# Designing a minibinder against thiamine diphosphokinase

The target is thiamine diphosphokinase from Fusobacterium.

Target sequence: MENTAYVFLNGVMDSKNLFYKEILKGEKNIFCADGGLKYALDIGVVPLEIWGDLDSADKNLVEKAEKMGSRVIEFDSRKDFTDGELILSEMEKRGFEKIVVLGGLGGRTDHLLTNLNLLFKFKNVVFLSEKEKIFKVEKKMTIENEEGKTVSFIPMSDTVEEITLTGFEYPLNKYTVKRGESICTSNIVRESCAVIKFKEGKLLGIIENK

Starting binder sequence: GSEELRRKLNIIMRRAARAARDDPEMRDYIQKEYNEHIEELGSNTDAAIAFLRELAQKFPAFAEQLQPLIRELQ

A model of the two together, with the target as the first chain:
């Protein structure tokens, strides 16, 4: 079993962007919410599994994928959870150490906001597109080999206590940020090993591709 | 208290860095010095003032932009 699961959610993607073919080259652990299937097929990958209640799925696309080897995983009576919650929970149960979510950022704003909360429910989940990488910031972590990239740190709790940023254009020393403050947006990585620390809170990280 | 002082110093130092963003020499100097001395410059008013005055001397073109920041700490 490989360490990483790649999960297509139902959000809008620029699936024709060569970025997706590059990151998925040789990858086999590919899973789709039913609304993400069209993007996976557009990229030229066949998911192992297609998850959904099938109401939103294009039946012709599902049949095509089944002929190519995909399995359909139909939701049961657990209508209280989003596709993302169910798939990510199962990927974690199966022992994938990292989950890369594609198609989780586009389309409806309510889905985007709901999906971003999944970063704080599951360990080691990243949202990835040709434009950005979005991740949960750990209380102590490093950002490596991202020099020159724009990075934003966004509070997702009422406060994030004592943020220290070193190796960035705009460092911080034990700054307590309140939700709604923008002091941590549009920073720039300056060192090959940039360090983030904070004492308490929920912090979202966004690294933009150049 | 000390949290309030750190907040103020962090904001002031960020303003100084933003003033320098289009001058690579000043920008790189501030980034290097502040990262190296982050605890002192982020928690000690006298050290922050001394640093801002040093910047104004070393980069005279920015002295006018730095003076309000120095005054805010005094």
């Amino acid at each position: 079993m490989e360490n990483t699961a790649y999960v297509f959610l139902n959000g809008v993607m620029d699936s024709k962007n060569l970025f997706y073919k590059e990151i998925l080259k040789g990858e086999k652990n590919i899973f789709c919410a039913d609304g993400g299937l069209k993007y996976a097929l557009d990229i030229g990958v066949v998911p192992l599994e297609i998850w959904g209640d099938l109401d939103s799925a294009d039946k012709n696309l599902v049949e095509k994928a089944e002929k190519m080897g995909s399995r359909v995983i139909e939701f049961d009576s657990r209508k209280d959870f989003t596709d993302g919650e169910l798939i990510l929970s199962e990927m974690e149960k199966r022992g994938f150490e990292k989950i890369v979510v594609l198609g989780g950022l586009g389309g409806r704003t309510d889905h985007l906001l709901t999906n971003l909360n999944l970063l704080f429910k599951f360990k080691n989940v990243v949202f990835l597109s040709e434009k950005e990488k979005i991740f949960k910031v750990e209380k102590k972590m490093t950002i490596e080999n991202e020099e020159g990239k724009t990075v934003s740190f966004i509070p997702m709790s009422d406060t994030v206590e004592e943020i220290t940023l070193t190796g960035f254009e705009y460092p911080l020393n034990k700054y307590t940020v309140k939700r709604g403050e923008s002091i941590c947006t549009s920073n720039i990585v300056r060192e090959s090993c940039a360090v983030i620390k904070f004492k308490e809170g929920k912090l979202l990280g966004i690294i933009e591709n150049k | 208290g000390s949290e309030e002082l750190r907040r103020k110093l962090n904001i002031i130092m960020r303003r100084a860095a933003r003033a320098a963003r289009d001058d690579p020499e000043m920008r790189d100097y501030i980034q290097k010095e502040y990262n190296e001395h982050i605890e002192e410059l982020g928690s000690n008013t006298d050290a922050a003032i001394a640093f801002l005055r040093e910047l104004a001397q070393k980069f005279p073109a920015f002295a006018e932009q730095l003076q309000p920041l120095i005054r805010e700490l005094q």

All structures and binding outcomes here are computed predictions, and none has been checked by experiment.

## Helix 2 and the target loop around E169

Trial 1 is R27->T, and the variant looks like a worse binder in the prediction than the incumbent, here the starting design. R27, on binder helix 2, rests against target E169 while lying near the like charge of target R190. Threonine removes that repulsion, yet the complex can no longer be modelled reliably. A short, branched side chain may lack the reach this position needs.

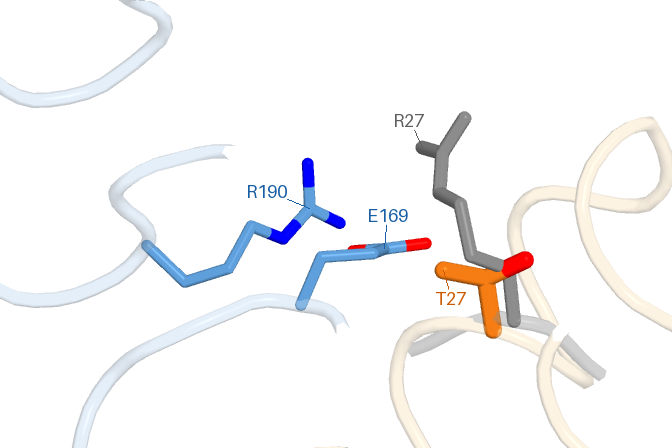
R27->T beside target E169 and R190, with the old side chain in gray, the new one in orange and target residues in blue. Each close-up shows one of several predicted models, with close polar atoms joined by dashes; the text follows the consensus of the predictions, so the two can differ.

Trial 2 is Q31->F, and the predicted hold on the target tightens greatly. Q31, a turn further along helix 2, touches only target R190, whereas phenylalanine also lies against G167, F168 and E191. Elsewhere, binder I11 meets target Y175, and binder R27 and D28 form salt bridges with target E169 and R190, respectively. The nonpolar ring probably covers this loop surface better than a polar amide can. F31 is carried forward.

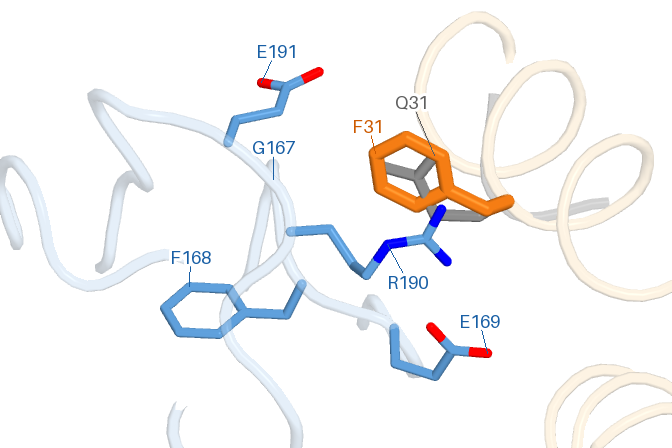
Q31->F with target G167, F168, E169, R190 and E191.

Trial 3 is N35->D, and with it in place the binder appears, by prediction, to underperform the incumbent badly. N35, on helix 2, hydrogen-bonds to the backbone of target G167 and F168 and leans on P171. The variant has no dependable docked position. Aspartate is almost the same shape, but it cannot donate a hydrogen bond and would bring a charge against the loop, either of which could explain the loss.

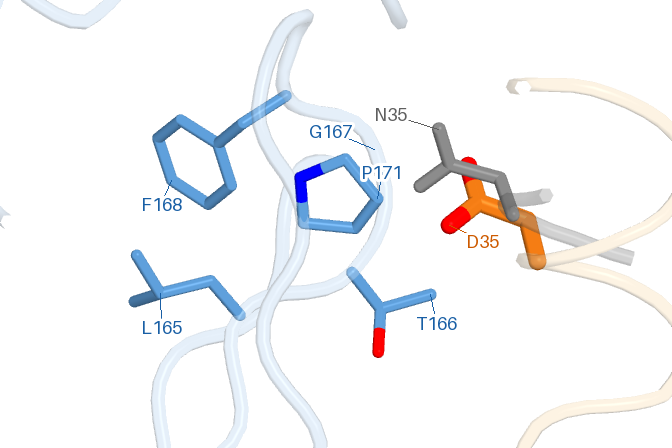
N35->D with target L165, T166, G167, F168 and P171.

## The middle of the two helices

Trial 4 is N10->M, with which the target is predicted to be engaged far worse than by the incumbent. N10, on binder helix 1, sits against target L172, N173 and Y175 and hydrogen-bonds to the N173 backbone. With methionine, the binder's placement becomes uncertain. Although L172 and Y175 offer nonpolar surface, a longer, oily side chain presumably cannot make up for the backbone bond.

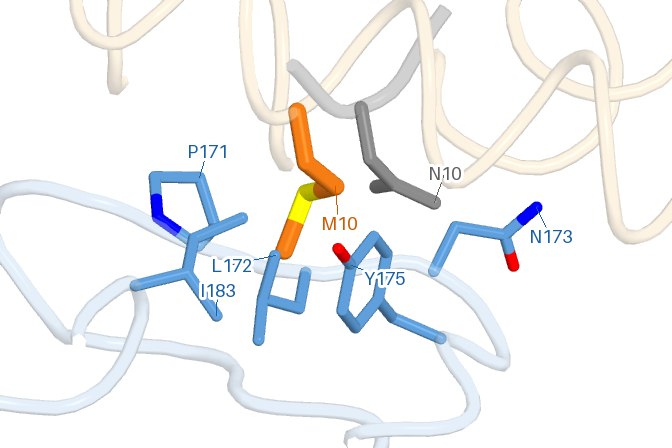
N10->M, laid onto the earlier design's pose, with target P171, L172, N173, Y175 and I183.

Trial 5 is N35->K, which probably leaves the binder holding the target much less tightly, according to the prediction. Lysine gives up the bonds to the target's G167 and F168 backbone and the contact with P171, reaching instead to E191 for a salt bridge. Further along, binder I38 loses target P171 and L172, and the backbone of binder G42 loses its bond to target N173. The new ion pair seems poor compensation for unseating this stretch of helix.

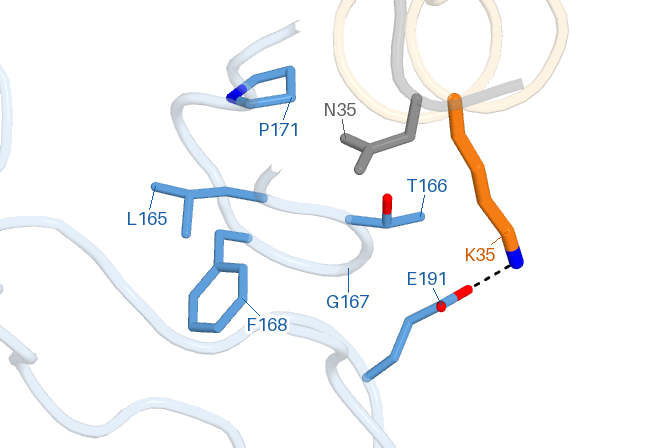
N35->K with target L165, T166, G167, F168, P171 and E191.

Trial 6 is F31->V, and applied to this binder it is predicted to be roughly neutral. Valine keeps target R190 and picks up E169, but lets go of G167, F168 and E191. The salt bridges made by binder R27 and D28 also disappear. This refines the lesson of trial 2: nonpolar character at position 31 may matter more than the ring or those ion pairs. The incumbent keeps F31.

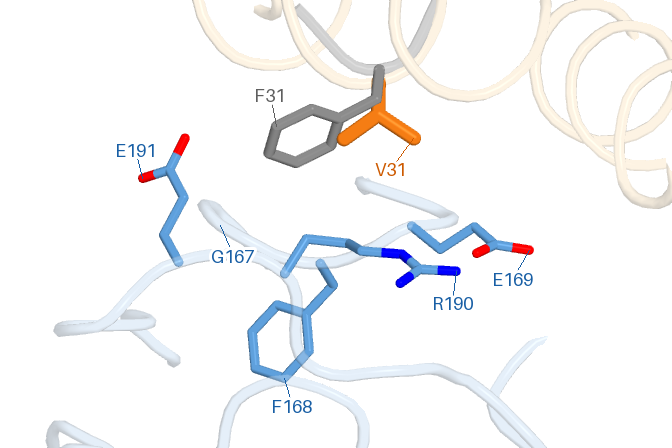
F31->V with target G167, F168, E169, R190 and E191.

## The start of helix 1

Trial 7 is E3->R, and the variant looks like a far worse predicted binder than the incumbent. E3, near the binder's N terminus, hydrogen-bonds to T176 on a target strand. Arginine reverses the charge and adds length, and no trustworthy complex emerges. It may also crowd the nearby positive charges of binder R6 and R7, but the contacts do not settle the cause.

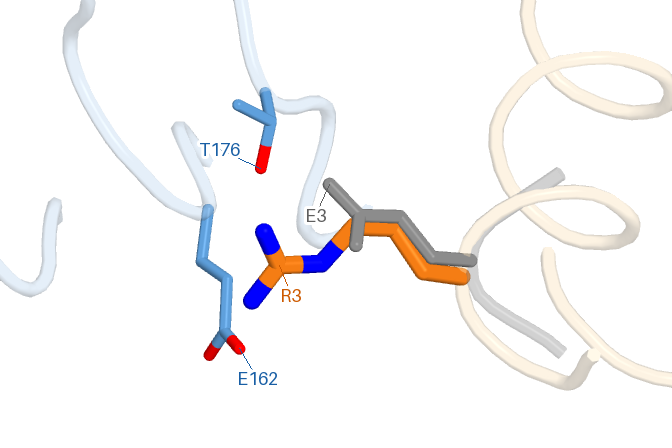
E3->R with target E162 and T176.

Trial 8 is L9->A, and the modelled hold on the target tightens. Neither leucine nor alanine at this helix 1 position makes lasting contact with the target. Alanine favors helices and could alter how the binder settles, but the contacts do not explain the gain. Binder E3 even loses its bond to target T176, so that bond alone is unlikely to account for trial 7. A9 joins F31 in the incumbent.

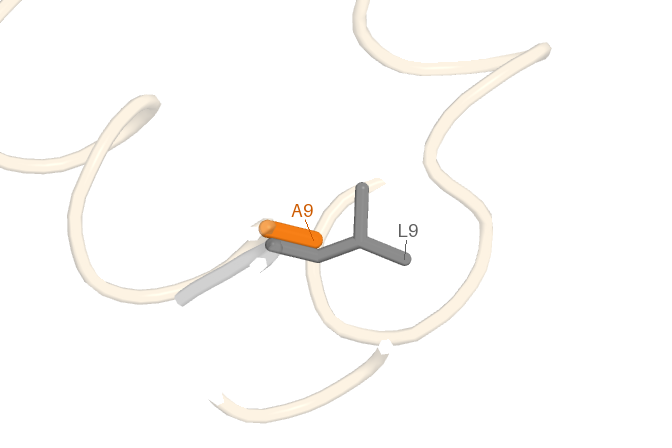
L9->A, with no target residue close enough to be drawn.

## Polar side chains facing the target's loops and strands

Trial 9 is N35->R, and in the prediction the binder appears to fall far short of the incumbent. Arginine is rich in hydrogen-bond donors, yet it yields no convincing bound arrangement in place of asparagine's grip on target G167, F168 and P171. With aspartate and lysine also faring poorly, the likely requirement is a short, neutral amide at the right distance from the loop backbone.

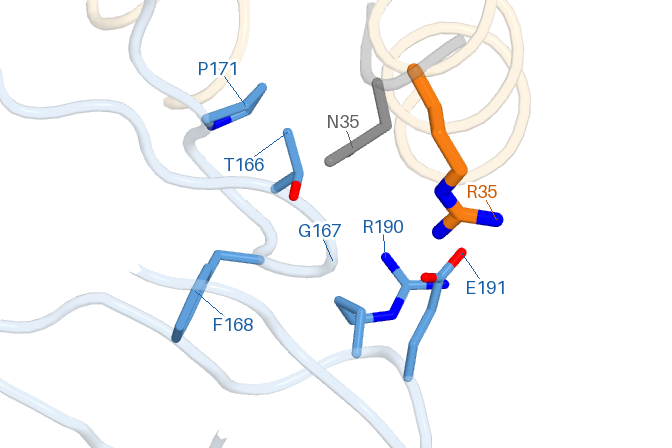
N35->R, laid onto the earlier design's pose, with target T166, G167, F168, P171, R190 and E191.

Trial 10 is N10->T, with which the target is expected to be engaged much worse than by the incumbent. Asparagine fits against target L172 and Y175 while bonding to the N173 backbone, and the threonine variant cannot be placed with confidence. Its hydroxyl sits closer to the helix and may not reach that backbone. Taken with methionine, this suggests that position 10 needs both polarity and the proper geometry.

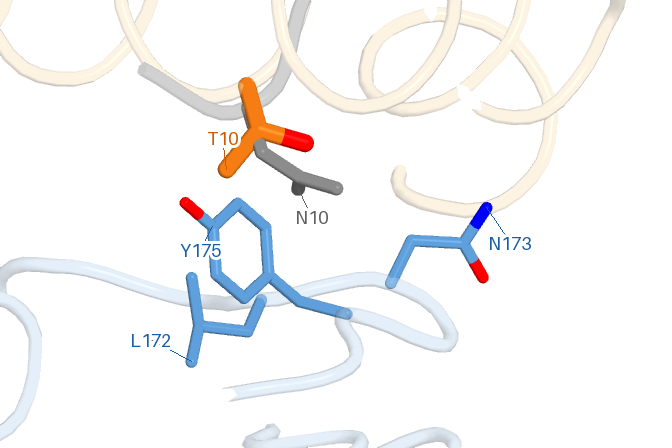
N10->T with target L172, N173 and Y175.

Trial 11 is R27->P, which probably leaves the binder's computed grip far weaker. In the incumbent, R27 both lies against target E169 and forms a salt bridge with it. With proline, the binding mode is unresolved. Proline offers neither reach nor charge, and its lack of a backbone NH may also distort helix 2.

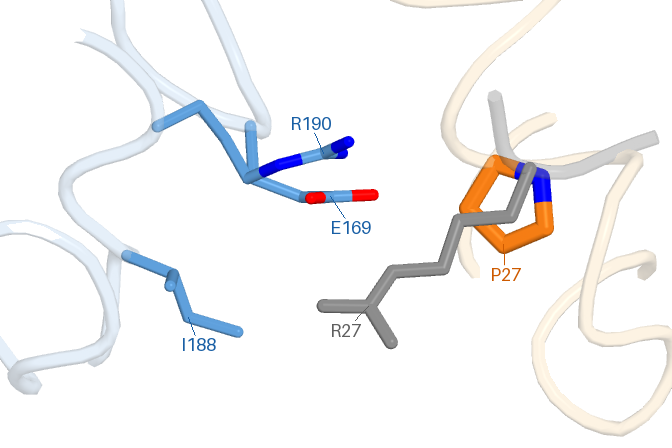
R27->P, laid onto the earlier design's pose, with target E169, I188 and R190.

Trial 12 is R7->H, and it is predicted to make little difference to binding. R7, on helix 1, rests on target Y175 and hydrogen-bonds to it, while also bonding to the T176 backbone and pairing with E181. Histidine retains only the interactions with Y175. A flat, polar group against that tyrosine therefore seems to be enough. The incumbent keeps R7.

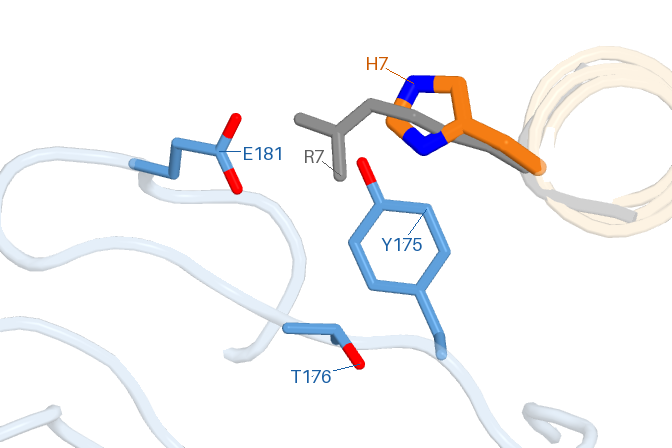
R7->H with target Y175, T176 and E181.

Trial 13 is R6->Y, and the variant looks like a much poorer binder than the incumbent when modelled. R6, also on helix 1, runs alongside target K174 and hydrogen-bonds to its backbone. The tyrosine variant finds no well-defined position on the target. A flexible arginine can lie along a lysine's carbon chain while its tip reaches the backbone, which a stiff ring probably cannot do.

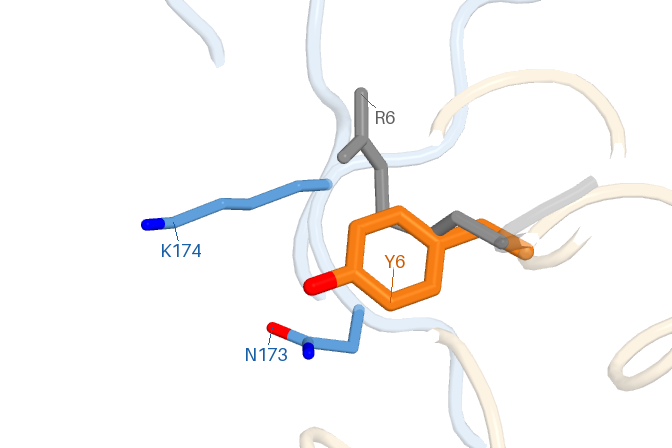
R6->Y with target N173 and K174.

Trial 14 is R27->M, and the predicted hold on the target loosens. Methionine still touches target E169 and avoids the like charge near R190, but it cannot form the salt bridge. Binder I38 gains a contact with target T166, without rescuing the result. Compared with threonine and proline, a long side chain seems to preserve the docking, while arginine's charge probably adds something further.

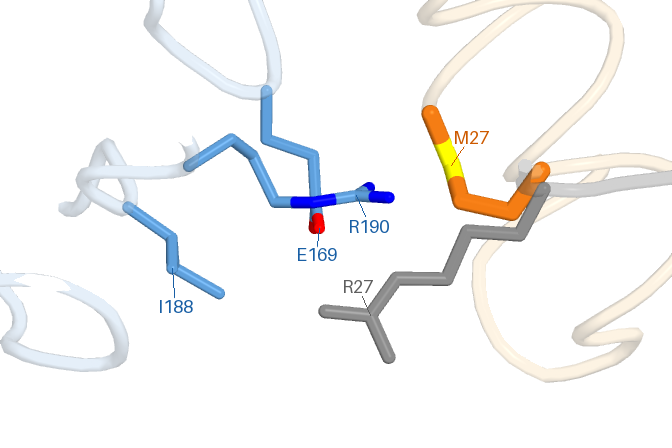
R27->M with target E169, I188 and R190.

## Helix 2 beside target L165 and N173

Trial 15 is I38->N, and with it in place the binder appears, in the prediction, to outbind the incumbent. I38 lies against target P171, L172 and N173. Asparagine gives up P171, stays against N173, and hydrogen-bonds to the backbone of L165 and L172. The backbone of binder E39 also gains a bond to target N173. The amide probably satisfies main-chain groups that isoleucine could only cover. N38 is carried forward.

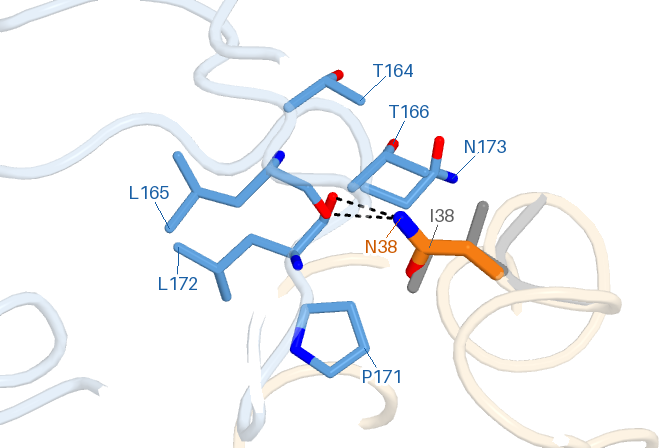
I38->N with target T164, L165, T166, P171, L172 and N173.

## What the predictions favor

The best design combines L9->A, Q31->F and I38->N. It is predicted to bind far better than the starting design, with a confidently modelled interface.

Final binder sequence: GSEELRRKANIIMRRAARAARDDPEMRDYIFKEYNEHNEELGSNTDAAIAFLRELAQKFPAFAEQLQPLIRELQ

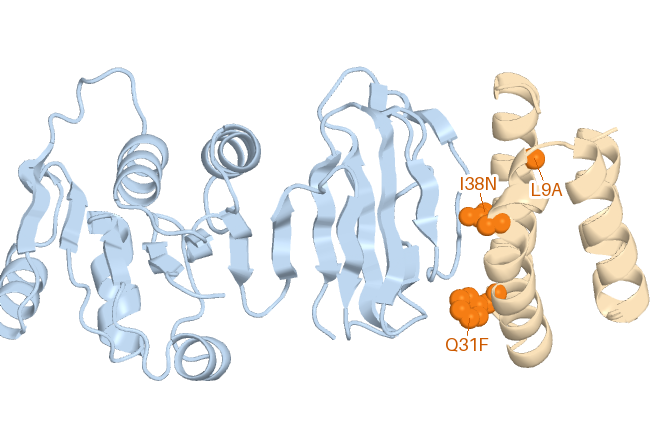
The whole final complex, with the target in pale blue, the binder in pale orange and the side chains that differ from the start as orange spheres.

Above all, the predictions favor short, neutral amides aimed at the target's exposed backbone: binder N10 at target N173, N35 at G167 and F168, and N38 at L165 and L172. Position 31 prefers a nonpolar side chain beside target R190, with phenylalanine and valine about equal. Arginine is the best residue tried at position 27, next to target E169, and at position 6, although R6 has no listed steady contact in the final model. Position 7 accepts arginine or histidine against target Y175, and alanine is favored over leucine at position 9, away from the target.

Binder R14, A17 and R18 against target Y170, and Y34 against target P171, also form part of the modelled interface, but their preferences are untested.

The changes to avoid, by these predictions, are a charge at position 35, methionine or threonine at 10, tyrosine at 6, arginine at 3, and threonine, methionine or especially proline at 27. Backbone hydrogen bonds from the asparagines should not be traded for a salt bridge or for extra nonpolar bulk.